# How a nanobody meets a bacterial GFA family protein

The target is a GFA family protein from Bacteria, and the binder is a nanobody.

Target sequence: MLKGSCLCGAVTYEFDGEIDHIVCCHCSICRKYSGTAFATGSRIERSKFRLLTGTESLKEYQSSPGVHRVSCANCTSPLFTRRDATPDTLILRLGSLDTKLSAKPAAHIFVGDKAEWFDICDGMPQYETAP

Starting nanobody sequence: QVQLVETGGGLVQAGGSLRLSCAASGNILIPIVMGWYRQAPGKQRELVAAIGSSGSTNYADSVQGRFTISRDNAKNAVYLQMNSLTPEDTAVYFCNALVRLRSGFYINEDYWGQGTQVTVSS

A model of the two together, with the target as the first chain:
Amino acid sequence: MLKGSCLCGAVTYEFDGEIDHIVCCHCSICRKYSGTAFATGSRIERSKFRLLTGTESLKEYQSSPGVHRVSCANCTSPLFTRRDATPDTLILRLGSLDTKLSAKPAAHIFVGDKAEWFDICDGMPQYETAP
Amino acid sequence: QVQLVETGGGLVQAGGSLRLSCAASGNILIPIVMGWYRQAPGKQRELVAAIGSSGSTNYADSVQGRFTISRDNAKNAVYLQMNSLTPEDTAVYFCNALVRLRSGFYINEDYWGQGTQVTVSS
């Protein structure tokens, strides 16, 4: 059982599954939305994800057709992304996790869009778009 | 170090009531969520009820209308009023809290109590 939350604590969630497929996405949308050099994410089963508190404190932004970025309306913390094309999954934003993970990121994707001011030094596979 | 101490479990007749209590101790800020989970023999642990620091609640469908969760933020305590109990409510009940440590910089940690047995006889 994994737990996570937004910065202000108004939104809390649990995920009753495993995080075992983590990617670092360098695409420009991920960079702008996360405010970082890359975003971390994992595809998870929506049926194993539950908001514990703060459903009323969510804000959605459609960053491209059918792609919805979900954040806390109070503190703006990114939480997850949902896609209309894959309604049974979410992309969990791993910066919101409170439970420690033993899993590590597997790859950097969309490195063709990498911020020029950031150097990848971790030795993980790098893909111009996706594997 | 953070500890959760549960009280209020026991044996009760079907149709009866129990009130579970749990307090979080340690050098902590107000837990951002507290709740109750239960585990019956041979089954997985399941959510019973959760309550946020501002009072937002979530109940399992199986207990909706019969159980009421509440909290006292001054005591870092959570309570579960269990009414109209049936034998299907027999389980070990675990207190849970997502705690923000006073000595940490916005690090939240998930803590569990040892569990308290609730037995509902027919």
């Amino acid at each position: 059982m994994l737990k996570g939350s937004c910065l202000c604590g108004a939104v809390t969630y649990e995920f009753d599954g495993e995080i075992d497929h983590i990617v670092c996405c360098h695409c420009s949308i991920c960079r702008k939305y996360s405010g970082t050099a890359f975003a971390t994410g994992s595809r998870i089963e929506r049926s194993k994800f539950r908001l514990l508190t703060g459903t009323e404190s969510l804000k959605e932004y459609q960053s491209s057709p059918g792609v919805h970025r979900v954040s806390c309306a109070n503190c703006t913390s990114p939480l997850f992304t949902r896609r209309d094309a894959t309604p049974d999954t979410l992309i969990l934003r791993l910066g919101s996790l409170d439970t420690k993970l033993s899993a590590k990121p597997a790859a950097h994707i969309f490195v063709g869009d990498k911020a020029e001011w950031f150097d990848i030094c971790d030795g993980m596979p790098q893909y111009e778009t996706a594997p | 170090q953070v500890q959760l101490v549960e009280t209020g479990g026991g044996l009760v007749q079907a149709g009866g009531s129990l009130r579970l209590s749990c307090a979080a101790s340690g050098n902590i800020l107000i837990p951002i969520v507290m709740g109750w989970y239960r585990q019956a023999p041979g089954k997985q642990r399941e959510l019973v009820a959760a309550i946020g620091s501002s009072g937002s609640t979530n109940y399992a469908d199986s207990v909706q209308g019969r159980f009421t969760i509440s909290r006292d933020n001054a005591k870092n305590a959570v309570y579960l009023q269990m009414n109209s109990l049936t034998p299907e409510d027999t389980a070990v009940y675990f207190c849970n809290a997502l705690v923000r440590l006073r000595s940490g910089f916005y690090i939240n940690e998930d803590y569990w109590g040892q569990g308290t047995q609730v037995t509902v006889s027919s």

Everything here, structures and binding effects alike, is computed; none of these binders has been made or tested in a laboratory.

## CDR3 beside target Asp98 and Leu7

The first candidate carries Leu98→Glu in CDR3 (residues are numbered sequentially along each chain). In the baseline, binder Leu98 rests its nonpolar side chain against target Asp98. The edit is predicted to be strongly damaging, and the baseline stays as it was. The model finds no dependable placement for this candidate, so no new contacts can be read. A likely reason is charge: glutamate would bring a second negative group close to target Asp98.

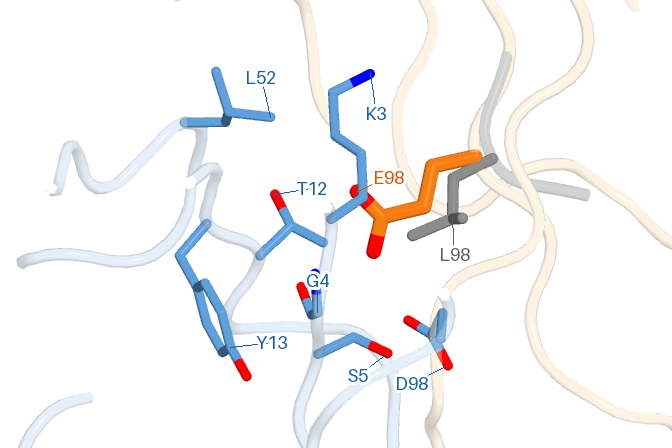
Leu98→Glu, with the old side chain gray, the new one orange and target residues including Lys3, Thr12 and Asp98 blue; the variant is laid onto the earlier design's pose. Each close-up shows one of several predicted models, with close polar atoms joined by dashes; the text counts only contacts that most of the models share.

The next candidate combines Gly52→Leu in CDR2 with Tyr106→Trp in CDR3. Binder Gly52 makes only a slight contact with target Thr53, while binder Tyr106 packs against target Leu7. Together the edits are predicted to be strongly damaging, and the baseline is kept. Again the modelled placement is too uncertain to assign contacts. Both new side chains are larger than the ones they replace, so crowding is plausible, but the pair doesn't show which edit matters more.

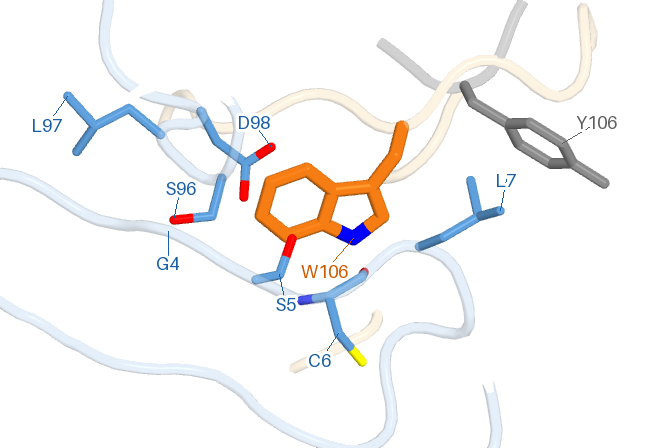
Tyr106→Trp laid onto the earlier design's pose, with target residues including Cys6, Leu7 and Asp98.

## The CDR2 edge and the outer part of CDR3

Ser56→Arg changes a CDR2 residue that lies near target Thr53, Gly54 and Glu56 but touches them only lightly. This candidate is predicted to be plainly damaging, so the baseline doesn't change. Arginine could in principle pair with the negative charge of target Glu56, yet the model gives no reliable pose in which to see whether it does. The contacts therefore leave the result unexplained.

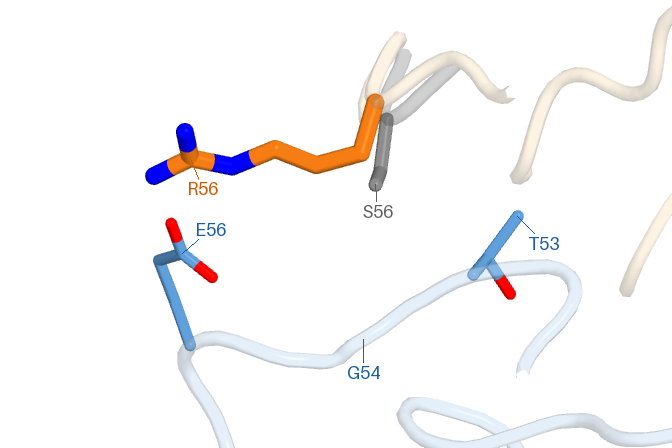
Ser56→Arg, with target Thr53, Gly54 and Glu56.

Gly104→Arg alters a CDR3 residue with no lasting contact to the target. The edit is predicted to be advantageous, and it becomes part of the new baseline. Arg104 has no steady target contact either. The recorded gain is elsewhere: binder Asn58, in CDR2, now hydrogen-bonds to the backbone of target Leu52. How a change at position 104 would lead to that is not clear from the contacts, so any benefit of the arginine is best regarded as indirect.

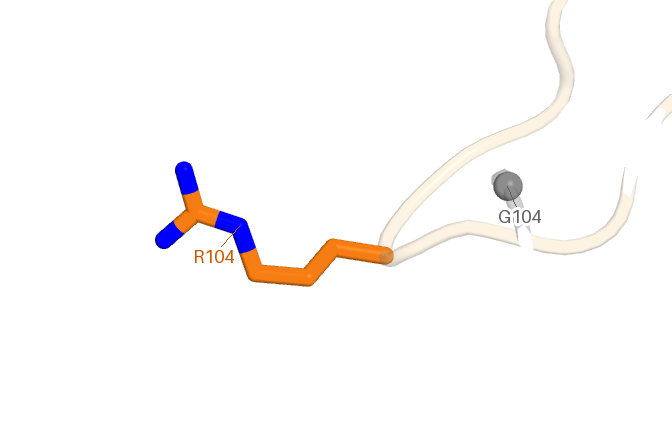
Gly104→Arg, with the old binder laid onto the new pose; no target residue is close enough to be drawn.

## CDR1 beside target Thr12

A paired candidate brings Val33→Ala in CDR1 together with Leu98→Val in CDR3. Binder Val33 packs against target Thr12, and binder Leu98 against target Asp98. The pair is predicted to be strongly damaging, leaving the baseline in place. The nanobody takes up a different pose, in which Ala33 packs on target Ala85 and Val98 only grazes target Arg83 and Ala85. Both edits shorten a nonpolar side chain, which may weaken the hold on the original site, though their effects can't be separated.

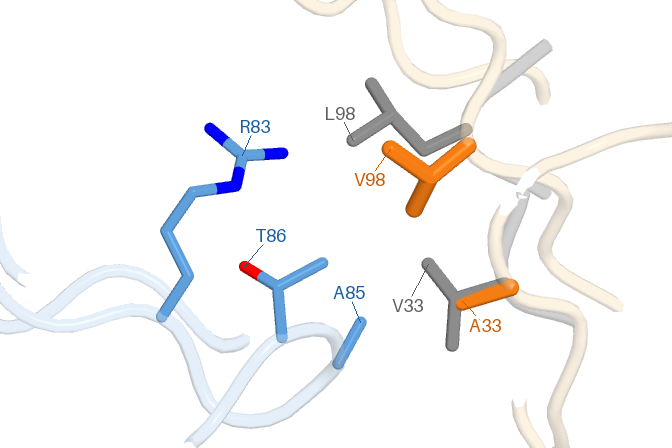
Val33→Ala + Leu98→Val, with the old binder laid onto the new pose and target Arg83, Ala85 and Thr86 drawn.

Ile32→Asn + Val33→His changes two neighbouring CDR1 residues. Binder Ile32 packs on target Gly9 and Thr12, and binder Val33 on target Thr12. This candidate, too, is predicted to be strongly damaging, and the baseline remains. Asn32 keeps its contact with target Gly9 but loses the one with Thr12, whereas His33 holds Thr12 and adds target Leu52. Swapping two nonpolar side chains for polar ones probably suits this patch poorly; which swap costs more is unknown.

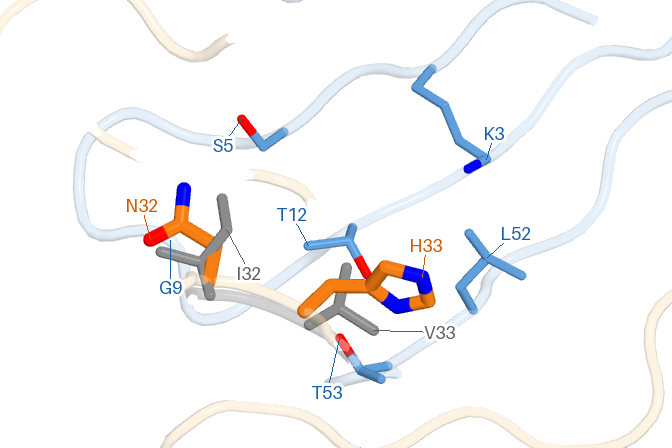
Ile32→Asn + Val33→His, with target residues including Gly9, Thr12 and Leu52.

## The CDR2 tip near target Gly9

Ser53→Ile + Val99→Ile joins a CDR2 edit to a CDR3 edit. Neither original residue has a steady contact with the target. The combination is predicted to be advantageous, and both edits are carried forward in the new baseline. Ile53 now packs against target Gly9, while Ile99 still has no steady target contact. Binder Val33 and Ala50 also gain packing on target Leu52. The added nonpolar surface at position 53 offers a plausible reason, but the candidate doesn't isolate it from the edit at 99.

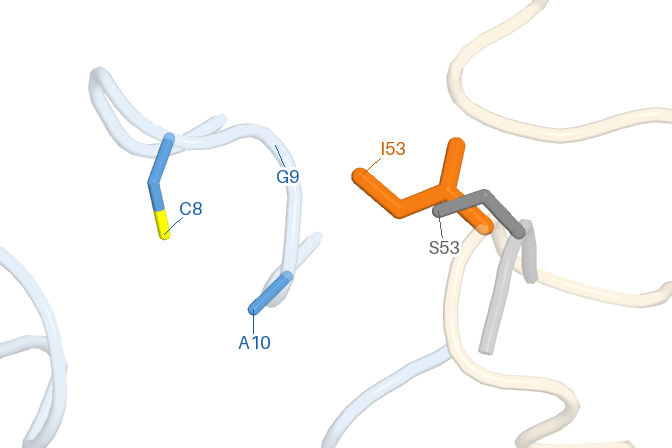
Ser53→Ile, with target Cys8, Gly9 and Ala10.

Ile53→Thr + Asn108→His starts from that baseline. Binder Ile53 packs on target Gly9; binder Asn108, in CDR3, hydrogen-bonds to target Ser5 and Asp98 and also packs on Asp98. The pair is predicted to be strongly damaging and isn't adopted. His108 retains all of the contacts listed for Asn108, but Thr53 has no steady contact. Packing by Val33 on target Leu52 and by Tyr106 on target Leu7 disappears, as does Asn58's hydrogen bond to the backbone of target Leu52. Loss of nonpolar surface at 53 may contribute, although the histidine can't be cleared of blame.

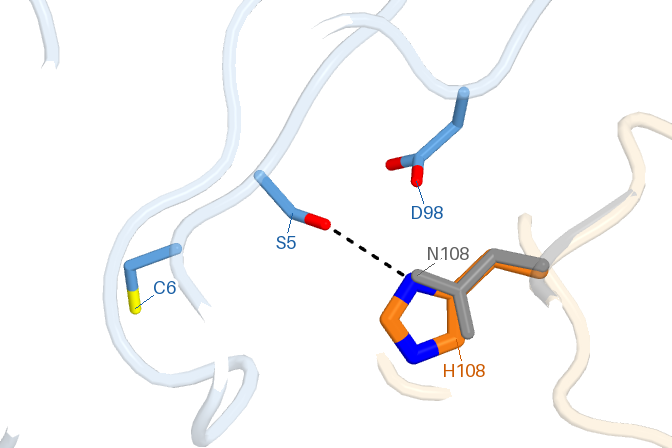
Asn108→His, with target Ser5, Cys6 and Asp98.

Gly52→Ala tests the CDR2 glycine on its own, where the baseline has just a faint contact with target Thr53. Small as it is, the edit is predicted to be strongly damaging, and the baseline holds. Ala52 packs on target Thr53, and binder Asp110 adds packing on target Lys3, but Ile53 loses target Gly9 and Tyr106 loses target Leu7. The likely reason is that the extra bulk at 52 disturbs a close fit, trading good contacts for a minor one.

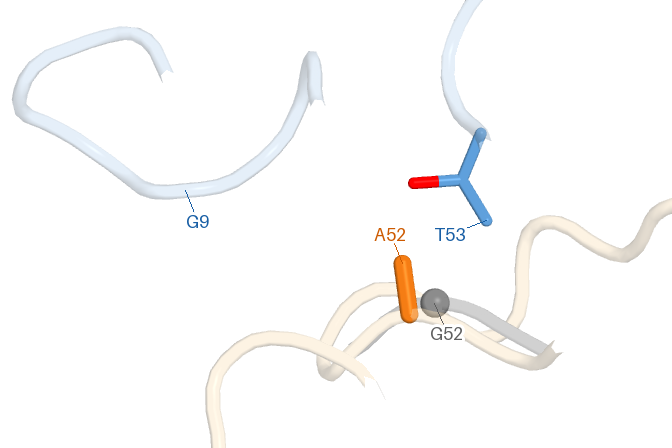
Gly52→Ala, with target Gly9 and Thr53.

## CDR3 and CDR1 at target Asp98, Thr12 and Leu52

Leu98→Tyr returns to the CDR3 leucine that packs on target Asp98. It is predicted to be strongly damaging, and the baseline is unchanged. Tyr98 actually gains local contacts: it packs on target Lys3 and Asp98 and hydrogen-bonds to Asp98. Binder Asp110 also packs on target Lys3, while Tyr106 loses its packing on target Leu7. The larger aromatic side chain perhaps fits only at its neighbours' expense, but the contact changes don't fully account for so large a predicted drop.

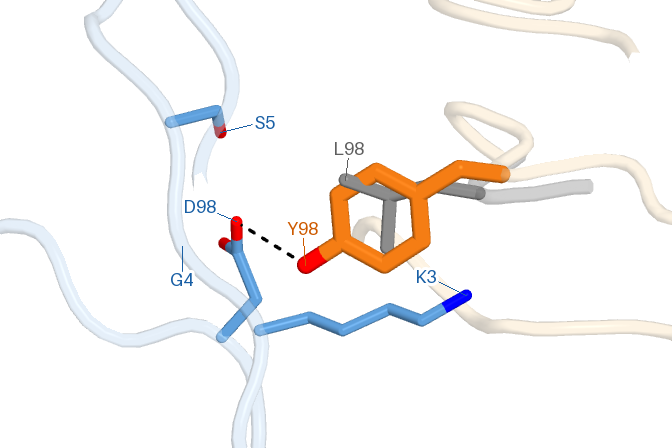
Leu98→Tyr, with target Lys3, Gly4, Ser5 and Asp98.

Val33→Pro + Asn108→Asp pairs CDR1 with CDR3. Binder Val33 packs on target Thr12 and Leu52; binder Asn108 hydrogen-bonds to target Ser5 and Asp98 and packs on the latter. The prediction for the pair is strongly damaging, so neither edit is kept. No trustworthy placement emerges from the model. Asp108 would put a negative charge near target Asp98, a probable source of repulsion, but the proline may also contribute.

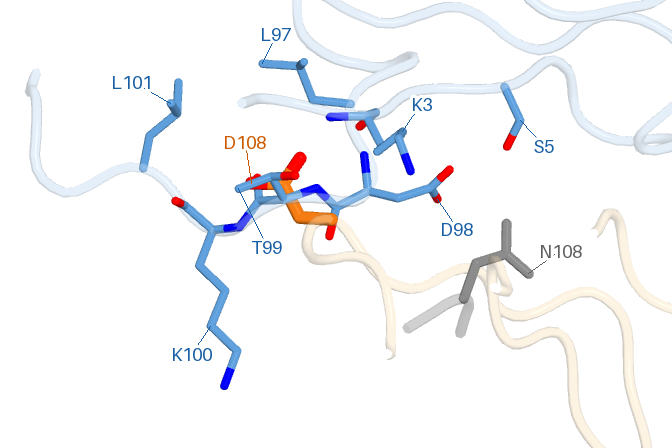
Asn108→Asp laid onto the earlier design's pose, with target residues including Lys3, Ser5 and Asp98.

## Polar contacts with the target backbone

Asn58→Gln + Arg100→Glu changes two residues whose side chains reach the target's backbone. Binder Asn58, in CDR2, hydrogen-bonds to the backbone of target Leu51 and Leu52; binder Arg100, in CDR3, does so to that of target Leu7. Together these edits are predicted to be strongly damaging, and the baseline persists. The new contacts can't be read with confidence. Glutamine is longer than asparagine, and glutamate reverses arginine's charge, so either could upset the existing bonds.

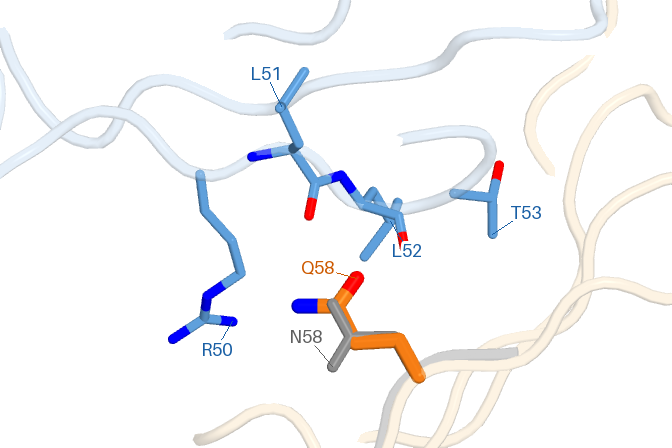
Asn58→Gln laid onto the earlier design's pose, with target Arg50, Leu51, Leu52 and Thr53.

Ala50→Leu + Ser56→His makes two edits in CDR2. Binder Ala50 packs on target Leu52, while binder Ser56 hydrogen-bonds to target Glu56 and to the backbone of target Gly54. The pair is predicted to be plainly damaging and is set aside. Leu50 still packs on target Leu52, and His56 packs on and hydrogen-bonds to target Glu56 but loses the Gly54 bond. Binder Val33 and Leu47 both lose target Leu52, while Asp110 gains packing on target Lys3. The bulkier leucine may displace those neighbours, though the histidine changes at the same time.

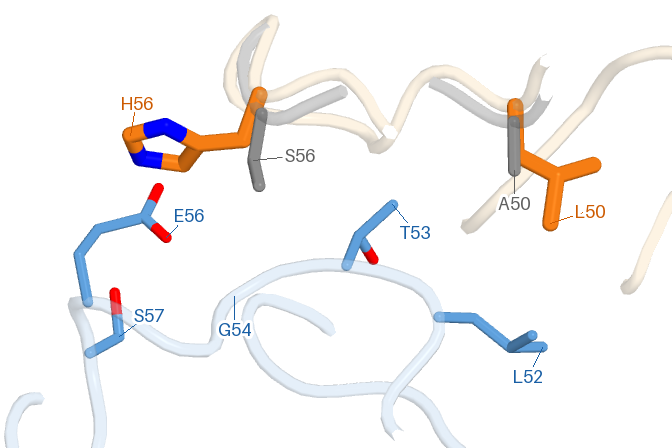
Ala50→Leu + Ser56→His, with target residues including Leu52, Gly54 and Glu56.

Arg100→Asn isolates the CDR3 arginine that bonds to the backbone of target Leu7. The edit is predicted to be strongly damaging, and the baseline stands. Asn100 makes no steady contact. Ile53 loses target Gly9, and Val33 and Ala50 lose target Leu52; Asp110's added packing on target Lys3 doesn't offset this in the prediction. The shorter, uncharged side chain probably can't replace arginine's reach.

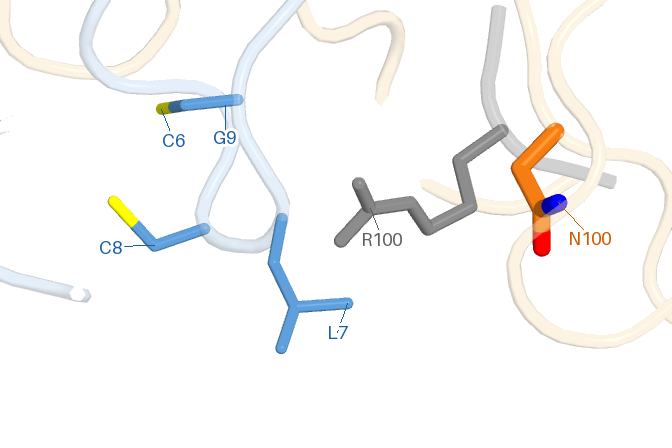
Arg100→Asn, with target Cys6, Leu7, Cys8 and Gly9.

Arg100→Tyr puts an aromatic ring at the same position, in place of the side chain bonded to target Leu7's backbone. This is also predicted to be strongly damaging, and the baseline is retained. Tyr100 has no steady target contact, the pose shifts, and Tyr106 loses its packing on target Leu7. Size alone evidently doesn't substitute for arginine in the model; the lost hydrogen bond is the likeliest common thread with asparagine.

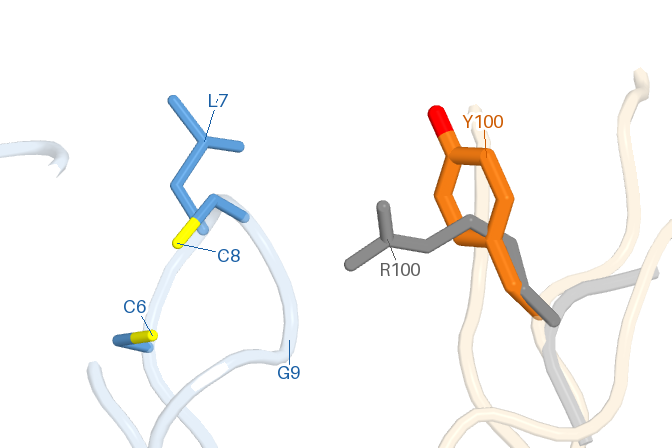
Arg100→Tyr, with target Cys6, Leu7, Cys8 and Gly9.

## Nonpolar contacts at target Gly9 and Asp98

Ile53→Arg + Leu98→Asn edits both CDR2 and CDR3. Binder Ile53 packs on target Gly9, and binder Leu98 on target Asp98. The two edits are predicted to be strongly damaging together, and the baseline remains. Arg53 hydrogen-bonds to the backbone of target Cys8, Asn98 hydrogen-bonds to target Asp98, and Asp110 packs on target Lys3. Against that, Val33 and Ala50 lose target Leu52, and Arg100 loses the backbone of target Leu7. New polar contacts seem a poor exchange for nonpolar packing here, with the two contributions unresolved.

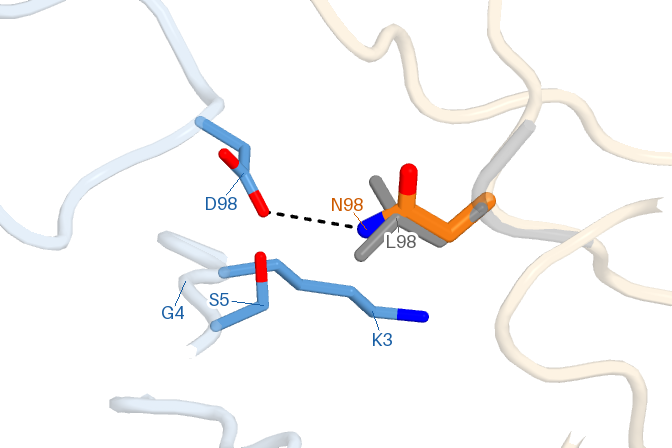
Leu98→Asn, with target Lys3, Gly4, Ser5 and Asp98.

Leu98→Phe keeps the CDR3 side chain nonpolar but makes it larger and aromatic; the leucine it replaces packs on target Asp98. It is predicted to be strongly damaging, and the baseline is not replaced. Phe98 packs on target Lys3 and Asp98, Val33 gains target Thr53, and Asp110 gains packing on target Lys3. Ile53, however, loses target Gly9. The ring's bulk may disturb the surrounding fit, since local contact at 98 is not what is missing.

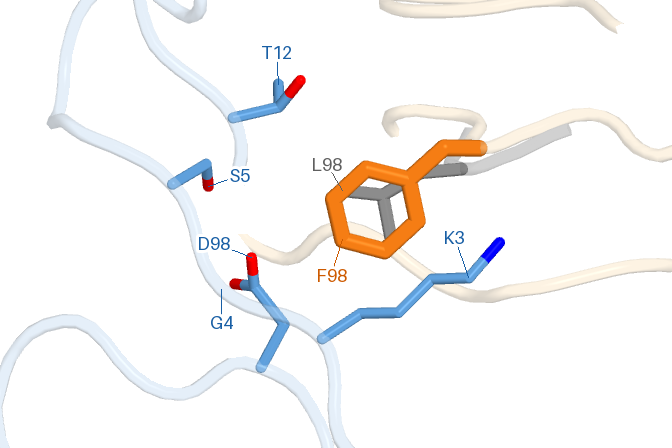
Leu98→Phe, with target residues including Lys3, Thr12 and Asp98.

## The overall best design

The best design carries Gly104→Arg, Ser53→Ile and Val99→Ile, and its predicted binding is much better than that of the starting nanobody.

Best nanobody sequence: QVQLVETGGGLVQAGGSLRLSCAASGNILIPIVMGWYRQAPGKQRELVAAIGISGSTNYADSVQGRFTISRDNAKNAVYLQMNSLTPEDTAVYFCNALIRLRSRFYINEDYWGQGTQVTVSS

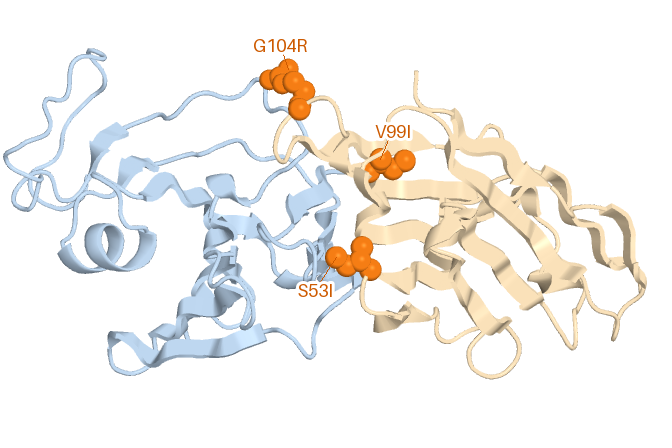
The whole final complex, with the target pale blue, the binder pale orange and the side chains that differ from the start as orange spheres.

## What this target wants from a binder

The predictions favor a compact nonpolar surface flanked by well-placed polar side chains. In CDR1, Ile32 and Val33 cover target Gly9, Thr12 and Leu52. Polar or smaller replacements fare badly there, but always in pairs, so the demand at each position remains provisional. In CDR2, Ile53 suits target Gly9 and Ala50 sits against target Leu52; the evidence for both comes from combined edits. Gly52 is clearer: adding a single methyl group is predicted to be costly, so bulk is best avoided.

Binder Leu98 is the most thoroughly tested position. Glutamate, tyrosine and phenylalanine are each strongly damaging alone in the predictions, which favors keeping a leucine-sized, nonpolar, nonaromatic side chain beside target Asp98. Valine and asparagine also appear in losing pairs.

Among the polar positions, Arg100 should stay arginine to reach the backbone of target Leu7: asparagine and tyrosine both fail alone in the model. Asn58 and Asn108 make useful-looking hydrogen bonds, but their edits were never isolated. Ser56 is best left small, since arginine alone is predicted to be harmful. Untested contacts worth preserving include Tyr37 with target Glu14, and Asn96 and Asp110 with target Lys3.

Finally, more contacts at one residue don't guarantee better predicted binding. The model favors edits that leave the surrounding interface intact, and Gly104→Arg shows that a predicted gain can come without a steady contact at the edited position.